# Editing a minibinder against a Leucobacter helix-turn-helix protein

A tyrosine sits near the end of the long tail of this target, a helix-turn-helix protein from Leucobacter, and the starting minibinder rests a helix against it. The site stretches from that tail to a group of helices bearing both charged and greasy side chains.

Target sequence: MLLVRQEIGDVLRDFRLQKGRTLRQVAGDASVALGYLSEVERGQKEASSEILAAVADALDTPLSVILGEVSERLAIVEGLSLPMPSRVPDTVPVELVSGYGSELVTR

Starting binder, 66 residues: SESMLERVFRINKRRMELRGFEGTRRLRIFEEIYRRMEDYTEKHNISKAELLSLARALWRISEALQ

A model of the two together, with the target as the first chain:
């Protein structure tokens, strides 16, 4: 199931980390509780448009830029959700990943 | 028009850059795997289903590199 709030939270966290800001700094600047913003970033709470605008302002980032990134990520999920043969493997020919086995181990 | 493979690459490269991977070995590995996939699609007559399978694999590779 596609959960928009998970993508929104992930995008907000990515922009916050790019800006070198802590969760506490952004929450303070946006006048929201630290725990609330933490839950928003993890996709556990749906942020209102007012909260999204306040967080975007705290990140010095236009809300349209944040929502544009959300839209792009949702487009991937939607594009890959089209019906595919259930028997088509998700593996690649080994030569495409040769030399990077240790880097591709799940973390 | 942009293929799903190209789209997955473009968006996940940007995501990795936002997360601080610019200039790192992990991003260079991601870029090289994409280049190999692109070369593979040029050398083989792959179906749309195969292209989507490569796109899904590339997405999973980006997650593994983060």
């Amino acid at each position: 199931m596609l959960l928009v709030r998970q993508e929104i939270g992930d995008v907000l966290r990515d922009f916050r980390l790019q800006k070198g800001r802590t969760l506490r700094q952004v929450a303070g600047d946006a006048s929201v509780a630290l725990g609330y913003l933490s839950e928003v970033e993890r996709g556990q709470k749906e942020a209102s448009s007012e909260i999204l605008a306040a967080v975007a302002d705290a990140l010095d980032t236009p809300l349209s830029v944040i929502l544009g990134e959300v839209s792009e990520r949702l487009a991937i999920v939607e594009g890959l959700s089209l019906p595919m043969p259930s028997r088509v493997p998700d593996t690649v020919p080994v030569e495409l990943v040769s030399g990077y086995g240790s880097e591709l181990v799940t973390r | 028009s942009e293929s799903m493979l190209e789209r997955v690459f473009r968006i996940n490269k940007r995501r990795m850059e936002l997360r601080g991977f610019e200039g790192t070995r992990r991003l260079r590995i991601f870029e090289e795997i994409y280049r190999r996939m692109e070369d593979y699609t040029e050398k083989h007559n792959i179906s749309k289903a195969e292209l989507l399978s490569l796109a899904r694999a590339l997405w999973r590779i980006s997650e593994a590199l983060q």

All structures and binding outcomes here come from computation, and none from experiment.

The binder has three helices. Helix 1 lies across the target's helices, helix 2 meets the tail around that tyrosine, Tyr100, and helix 3 follows the target from Leu80 into its proline-rich loop. Each design makes one edit to the baseline, the best binder so far. Edited residues belong to the binder, and the partners they touch belong to the target.

## Arg10Lys

The binder's Arg10 forms a salt bridge with the target's Glu72. Swapping in lysine is predicted to be harmful, and no reliable binding pose emerges. Charge alone seems insufficient: arginine's longer reach and forked tip may matter.

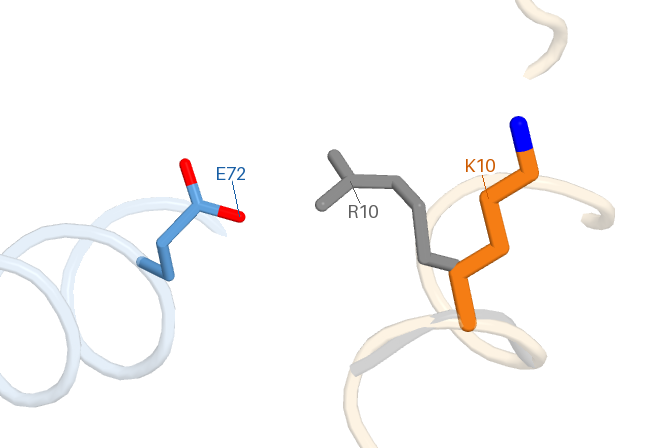
Arg10Lys laid onto the baseline pose beside Glu72, with the old side chain gray, the new one orange and the target blue. In every panel, a dashed line is a polar contact in that particular model; the description keeps to bonds found in a majority of the models.

## Ala57Lys

Ala57, on helix 3, only grazes the target's Asp90 and Val92. Lysine here is predicted to be harmful, leaving the binder's placement uncertain. Despite the nearby acid, a long, charged side chain may not fit so close to the loop.

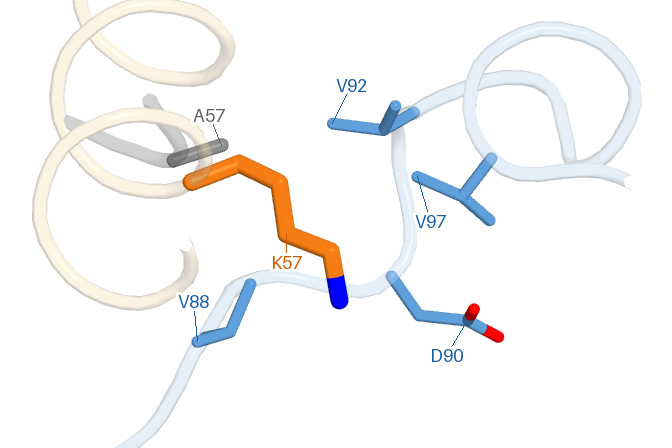
Ala57Lys with the target's Val88, Asp90, Val92 and Val97.

## Leu18Val

Leu18 rests against the target's Phe15 and Gln18. The prediction for valine is very harmful, with no dependable pose. Shorter and branched next to the backbone, valine probably cannot reach those partners, and it is less comfortable in a helix.

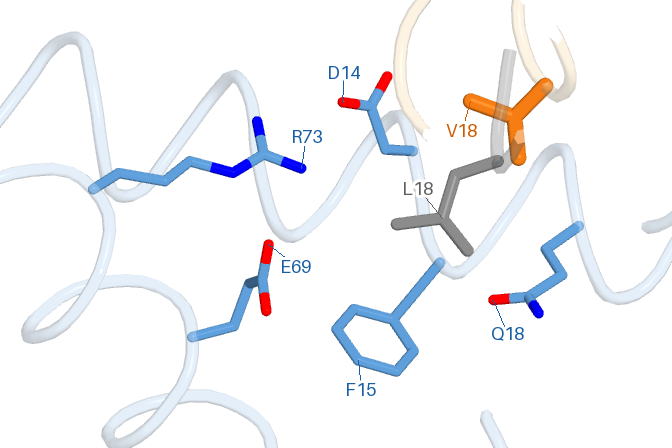
Leu18Val with the target's Asp14, Phe15, Gln18, Glu69 and Arg73.

## Leu18Met

The same leucine, lying on the target's Phe15 and Gln18, now becomes methionine. This edit is predicted to be very helpful and enters the baseline.

Met18 keeps both partners and adds Asp14, while the binder's Val8 gains contact with the target's Leu80. A flexible, unbranched side chain can probably follow this surface more closely than leucine can.

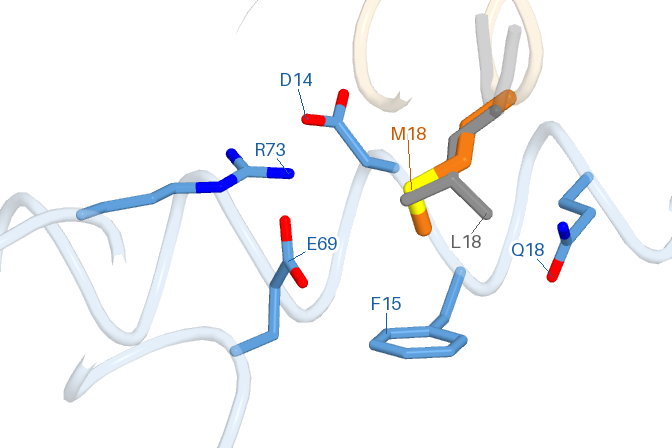
Leu18Met with the target's Asp14, Phe15, Gln18, Glu69 and Arg73.

## Met37Phe

Met37, on helix 2, brushes the target's Val92 and Leu96. Phenylalanine is predicted to be harmless but no improvement, so methionine stays. The ring packs against both residues, but the binder's Ile33 loses the target's Val97, perhaps cancelling the gain.

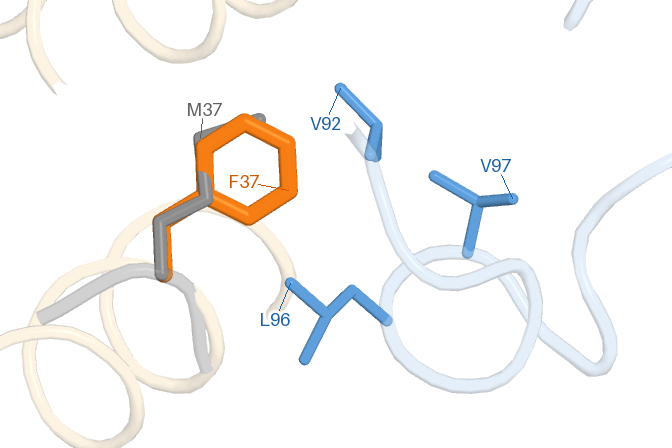
Met37Phe with the target's Val92, Leu96 and Val97.

## Arg19His

Arg19 bridges to the target's Asp10 and Asp14, although it also lies near the positive Arg13 and Arg73. Histidine is predicted to be harmful.

Only a hydrogen bond to Asp14 remains. The binder's Arg15 also loses its bridge to Asp10, and its Val8 leaves Leu80. Pairing with the acids appears to be worth more than escaping the like charges.

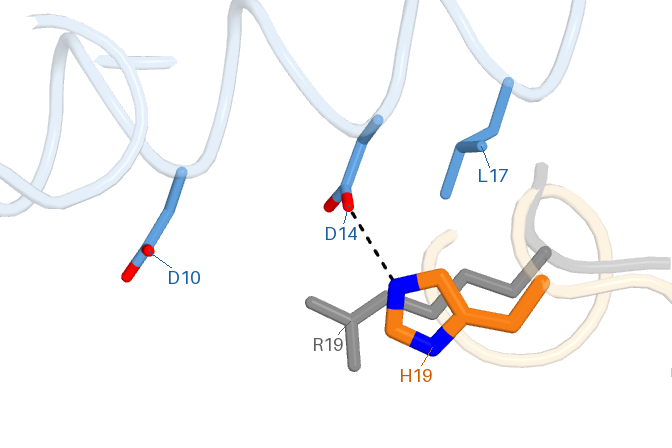
Arg19His with the target's Asp10, Asp14 and Leu17.

## Met37Glu

Glutamate replaces Met37 and its light touch on the target's Val92 and Leu96. The edit is predicted to be very harmful, and the complex has no trustworthy arrangement. Since phenylalanine is tolerated, the likely problem is a charge in greasy surroundings.

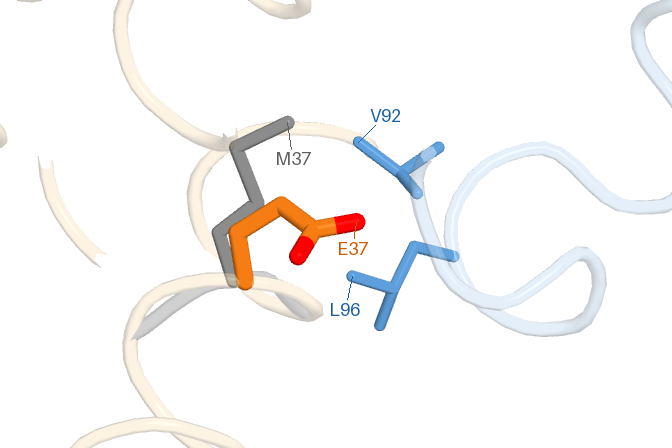
Met37Glu laid onto the baseline pose, with the target's Val92 and Leu96.

## Arg14Asn

The binder's Arg14 pairs with the target's Glu69. Putting asparagine there is predicted to be harmful. Short and neutral, it hardly reaches Glu69, and the binder's Val8 slips off Leu80. The missing salt bridge is the simplest explanation.

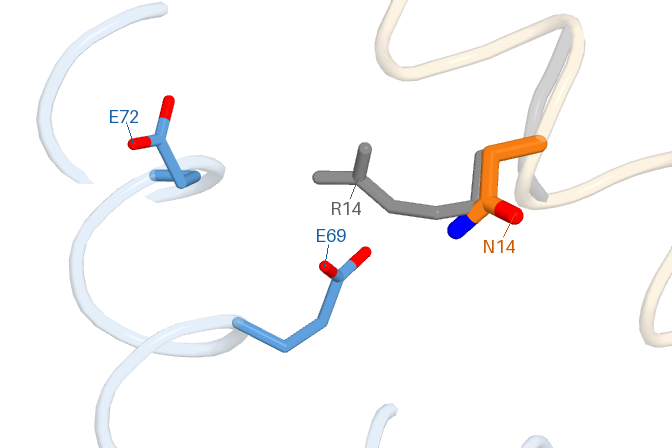
Arg14Asn with the target's Glu69 and Glu72.

## Met4Trp

Near the start of helix 1, Met4 covers the target's Gly79 and Leu80. Tryptophan is predicted to be harmless, with no gain to carry forward.

The ring lies on Ala75 and Gly79. The binder's Arg56 picks up Leu82 while its Val8 loses Leu80, so this looks like an even trade of packing.

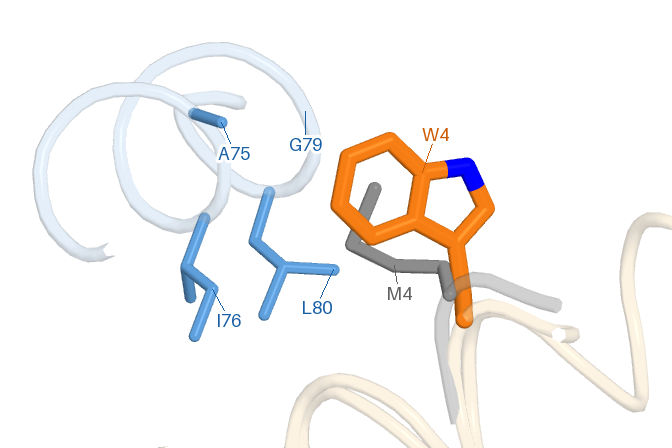
Met4Trp with the target's Ala75, Ile76, Gly79 and Leu80.

## Ile11Trp

Ile11 sits against the target's Glu72 and Ile76. Here tryptophan is predicted to be very harmful, yielding no credible pose. The helices probably lie too close together at this point to admit so large a ring.

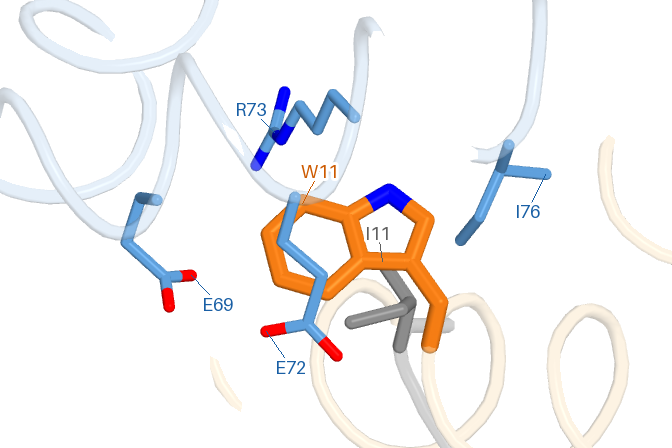
Ile11Trp with the target's Glu69, Glu72, Arg73 and Ile76.

## Met4Leu

Leucine takes the place of Met4, which spans the target's Gly79 and Leu80. The computed outcome is harmful. Leu4 retains Leu80 but misses Gly79, which both methionine and tryptophan cover. Glycine leaves an open patch, and it may take a long side chain to lie across it.

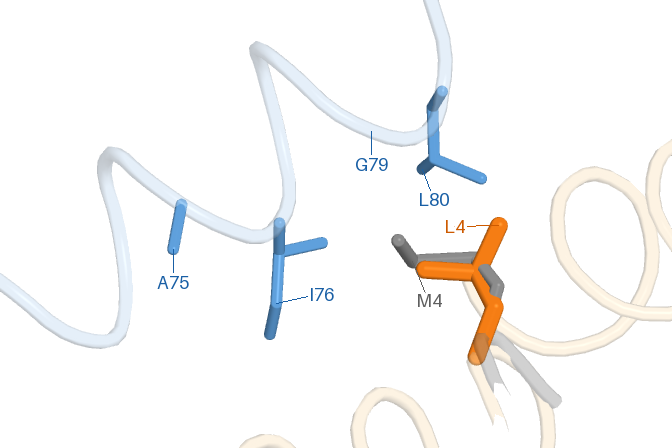
Met4Leu with the target's Ala75, Ile76, Gly79 and Leu80.

## Arg60Phe

Arg60, on helix 3, makes only marginal contact with the target's Asp90 in the current baseline. Phenylalanine is predicted to be helpful, and it joins Met18 in the baseline.

The ring nestles against Pro85, Ser86, Arg87, Val88 and Thr106, apparently giving the loop and tail a shared nonpolar surface to gather around. Other contacts shift too: the binder's Ser53 gains a hydrogen bond to Thr91, while its Arg56 loses one to the Leu80 backbone.

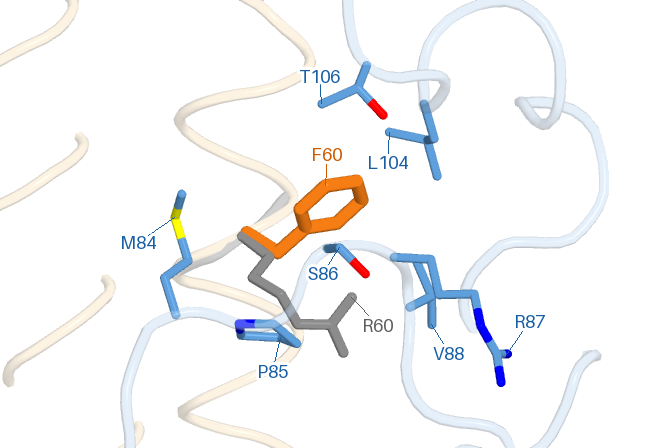
Arg60Phe with the target's Met84 through Val88, Leu104 and Thr106.

## Arg15Glu

The binder's Arg15 forms salt bridges with the target's Asp10 and Asp14 and lies against the like-charged Arg73. Reversing its charge is predicted to be very harmful, and no convincing pose results. Any attraction to Arg73 is presumably outweighed by repulsion from the aspartates.

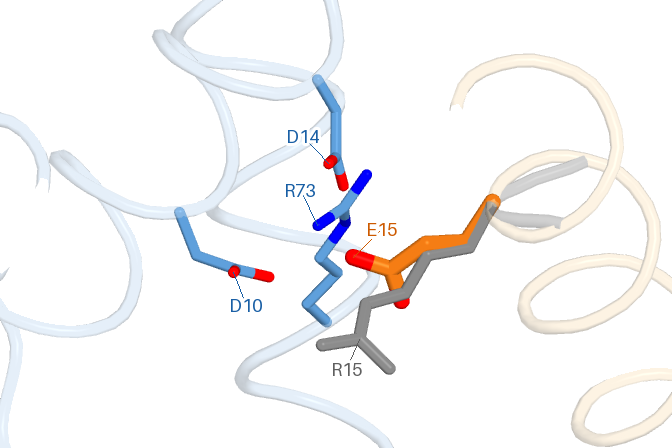
Arg15Glu laid onto the baseline pose, with the target's Asp10, Asp14 and Arg73.

## Asn12Met

Asn12 just skims the target's Ile76. With methionine, the prediction is harmless and essentially unchanged, so asparagine remains.

Met12 packs against Ile76, and the binder's Ile11 reaches Arg73. However, its Arg15 and Arg19 both lose their bridges to Asp10, which may offset the extra packing.

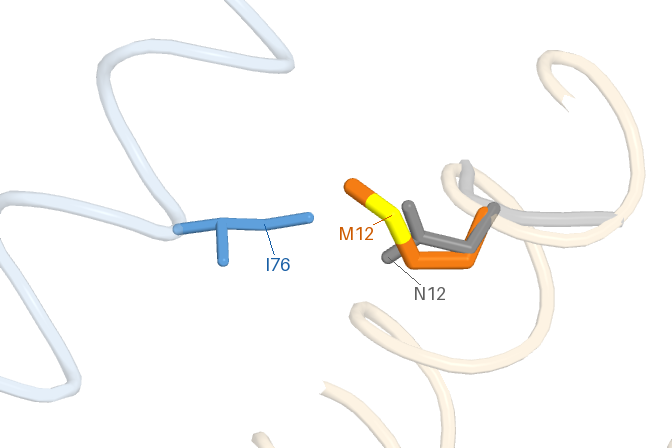
Asn12Met with the target's Ile76.

## Ile11Val

Ile11, touching the target's Glu72 and Ile76, is trimmed by a methyl group. The edit is predicted to be helpful, and valine goes into the baseline.

Val11 keeps Ile76 and releases Glu72. The binder's Arg7 gains Ile76, and its Val8 and Leu52 gain Leu80, although some contacts go, including the bridge from its Arg14 to Glu72. A smaller residue may let helix 1 settle more snugly, consistent with the tryptophan result.

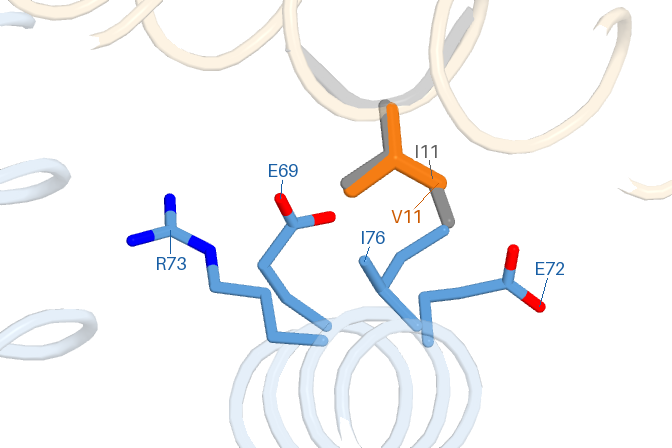
Ile11Val with the target's Glu69, Glu72, Arg73 and Ile76.

## Met4Arg

Met4, still over the target's Gly79 and Leu80, changes to arginine. This is predicted to be harmful. Arg4 lies on Gly79 and hydrogen-bonds to its backbone, but gives up Leu80. Covering the glycine is therefore not enough, and the patch seems to prefer a side chain that is both long and nonpolar.

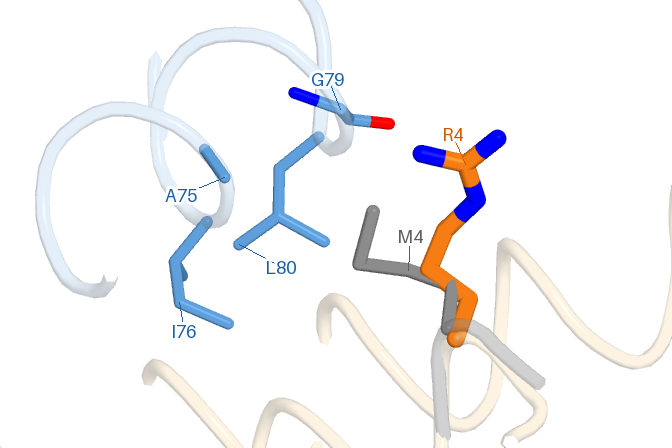
Met4Arg with the target's Ala75, Ile76, Gly79 and Leu80.

## Met18Arg

Met18 packs against the target's Asp14, Phe15 and Gln18, and shares a backbone hydrogen bond with Gln18. Arginine is predicted to be very harmful, with the binder's position left unresolved. It is long and flexible too, but would probably bury a charge beside Phe15 and near Arg73.

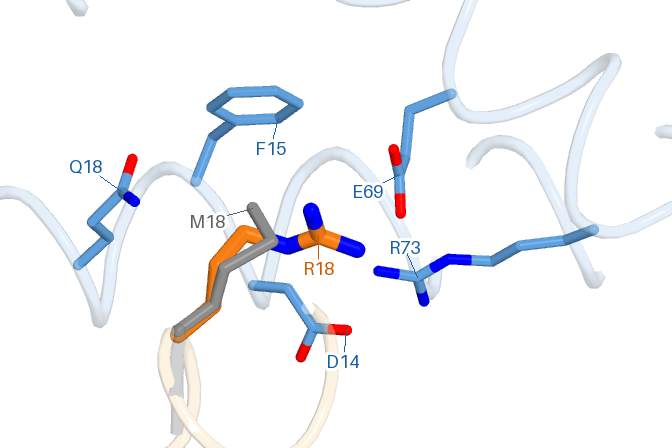
Met18Arg laid onto the baseline pose, with the target's Asp14, Phe15, Gln18, Glu69 and Arg73.

## Phe60Tyr

Phe60 contacts the target's Pro85 through Val88, along with Thr106. Adding a hydroxyl is predicted to be harmful.

Tyr60 holds the loop contacts and hydrogen-bonds to the Leu104 backbone, but loses Thr106. The new bond may not repay the cost of fitting a polar group into this space.

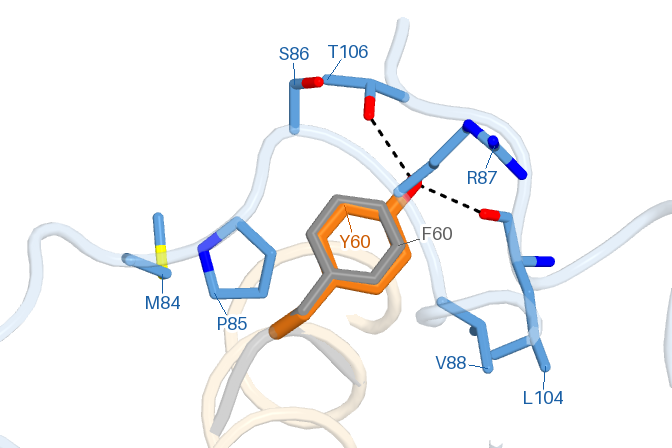
Phe60Tyr with the target's Met84 through Val88, Leu104 and Thr106.

## Met18Ile

Isoleucine replaces Met18 against the target's Asp14, Phe15 and Gln18. The prediction is harmful, so methionine stays.

Ile18 keeps those side-chain contacts and adds Glu69, though the backbone hydrogen bond to Gln18 is gone. The contacts do not clearly explain the outcome. As with valine, branching beside the backbone may suit this position poorly.

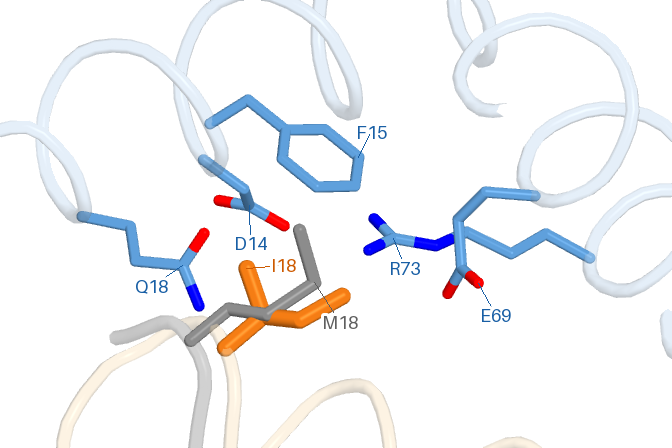
Met18Ile with the target's Asp14, Phe15, Gln18, Glu69 and Arg73.

## The resulting binder

The best design overall carries Ile11Val + Leu18Met + Arg60Phe. It is predicted to bind far better than the starting design, with a confidently modelled interface.

Final sequence: SESMLERVFRVNKRRMEMRGFEGTRRLRIFEEIYRRMEDYTEKHNISKAELLSLARALWFISEALQ

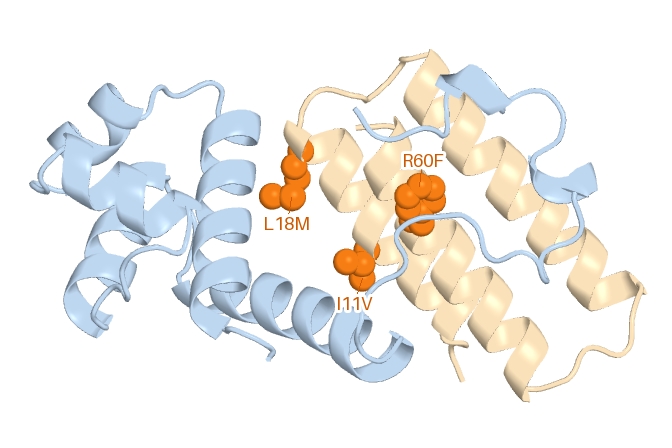
The final complex, with the target pale blue, the binder pale orange and the side chains that differ from the start as orange spheres.

## What this target wants

On helix 1, the predictions favor arginines at binder positions 10, 14, 15 and 19, facing the target's Glu72, Glu69, Asp10 and Asp14. Among them, position 11 does best with a small valine against Ile76, and position 18 with a flexible methionine against Phe15. Position 4 suits a long nonpolar residue, methionine or tryptophan, over Gly79.

On helix 3, they favor phenylalanine at position 60, between the target's Pro85 loop and Thr106, and alanine over lysine at 57. On helix 2, position 37 accepts methionine or phenylalanine. The binder's Ile29, Glu32 and Ile33 rest on the target's Tyr100, and its Arg36 hydrogen-bonds to the tail's backbone, but these positions remain untested.

The predictions argue against weakening or reversing the tested arginines' salt bridges, adding bulk at 11, putting valine or isoleucine at 18, adding a hydroxyl at 60, and placing charges at the nonpolar positions 4, 18, 37 and 57.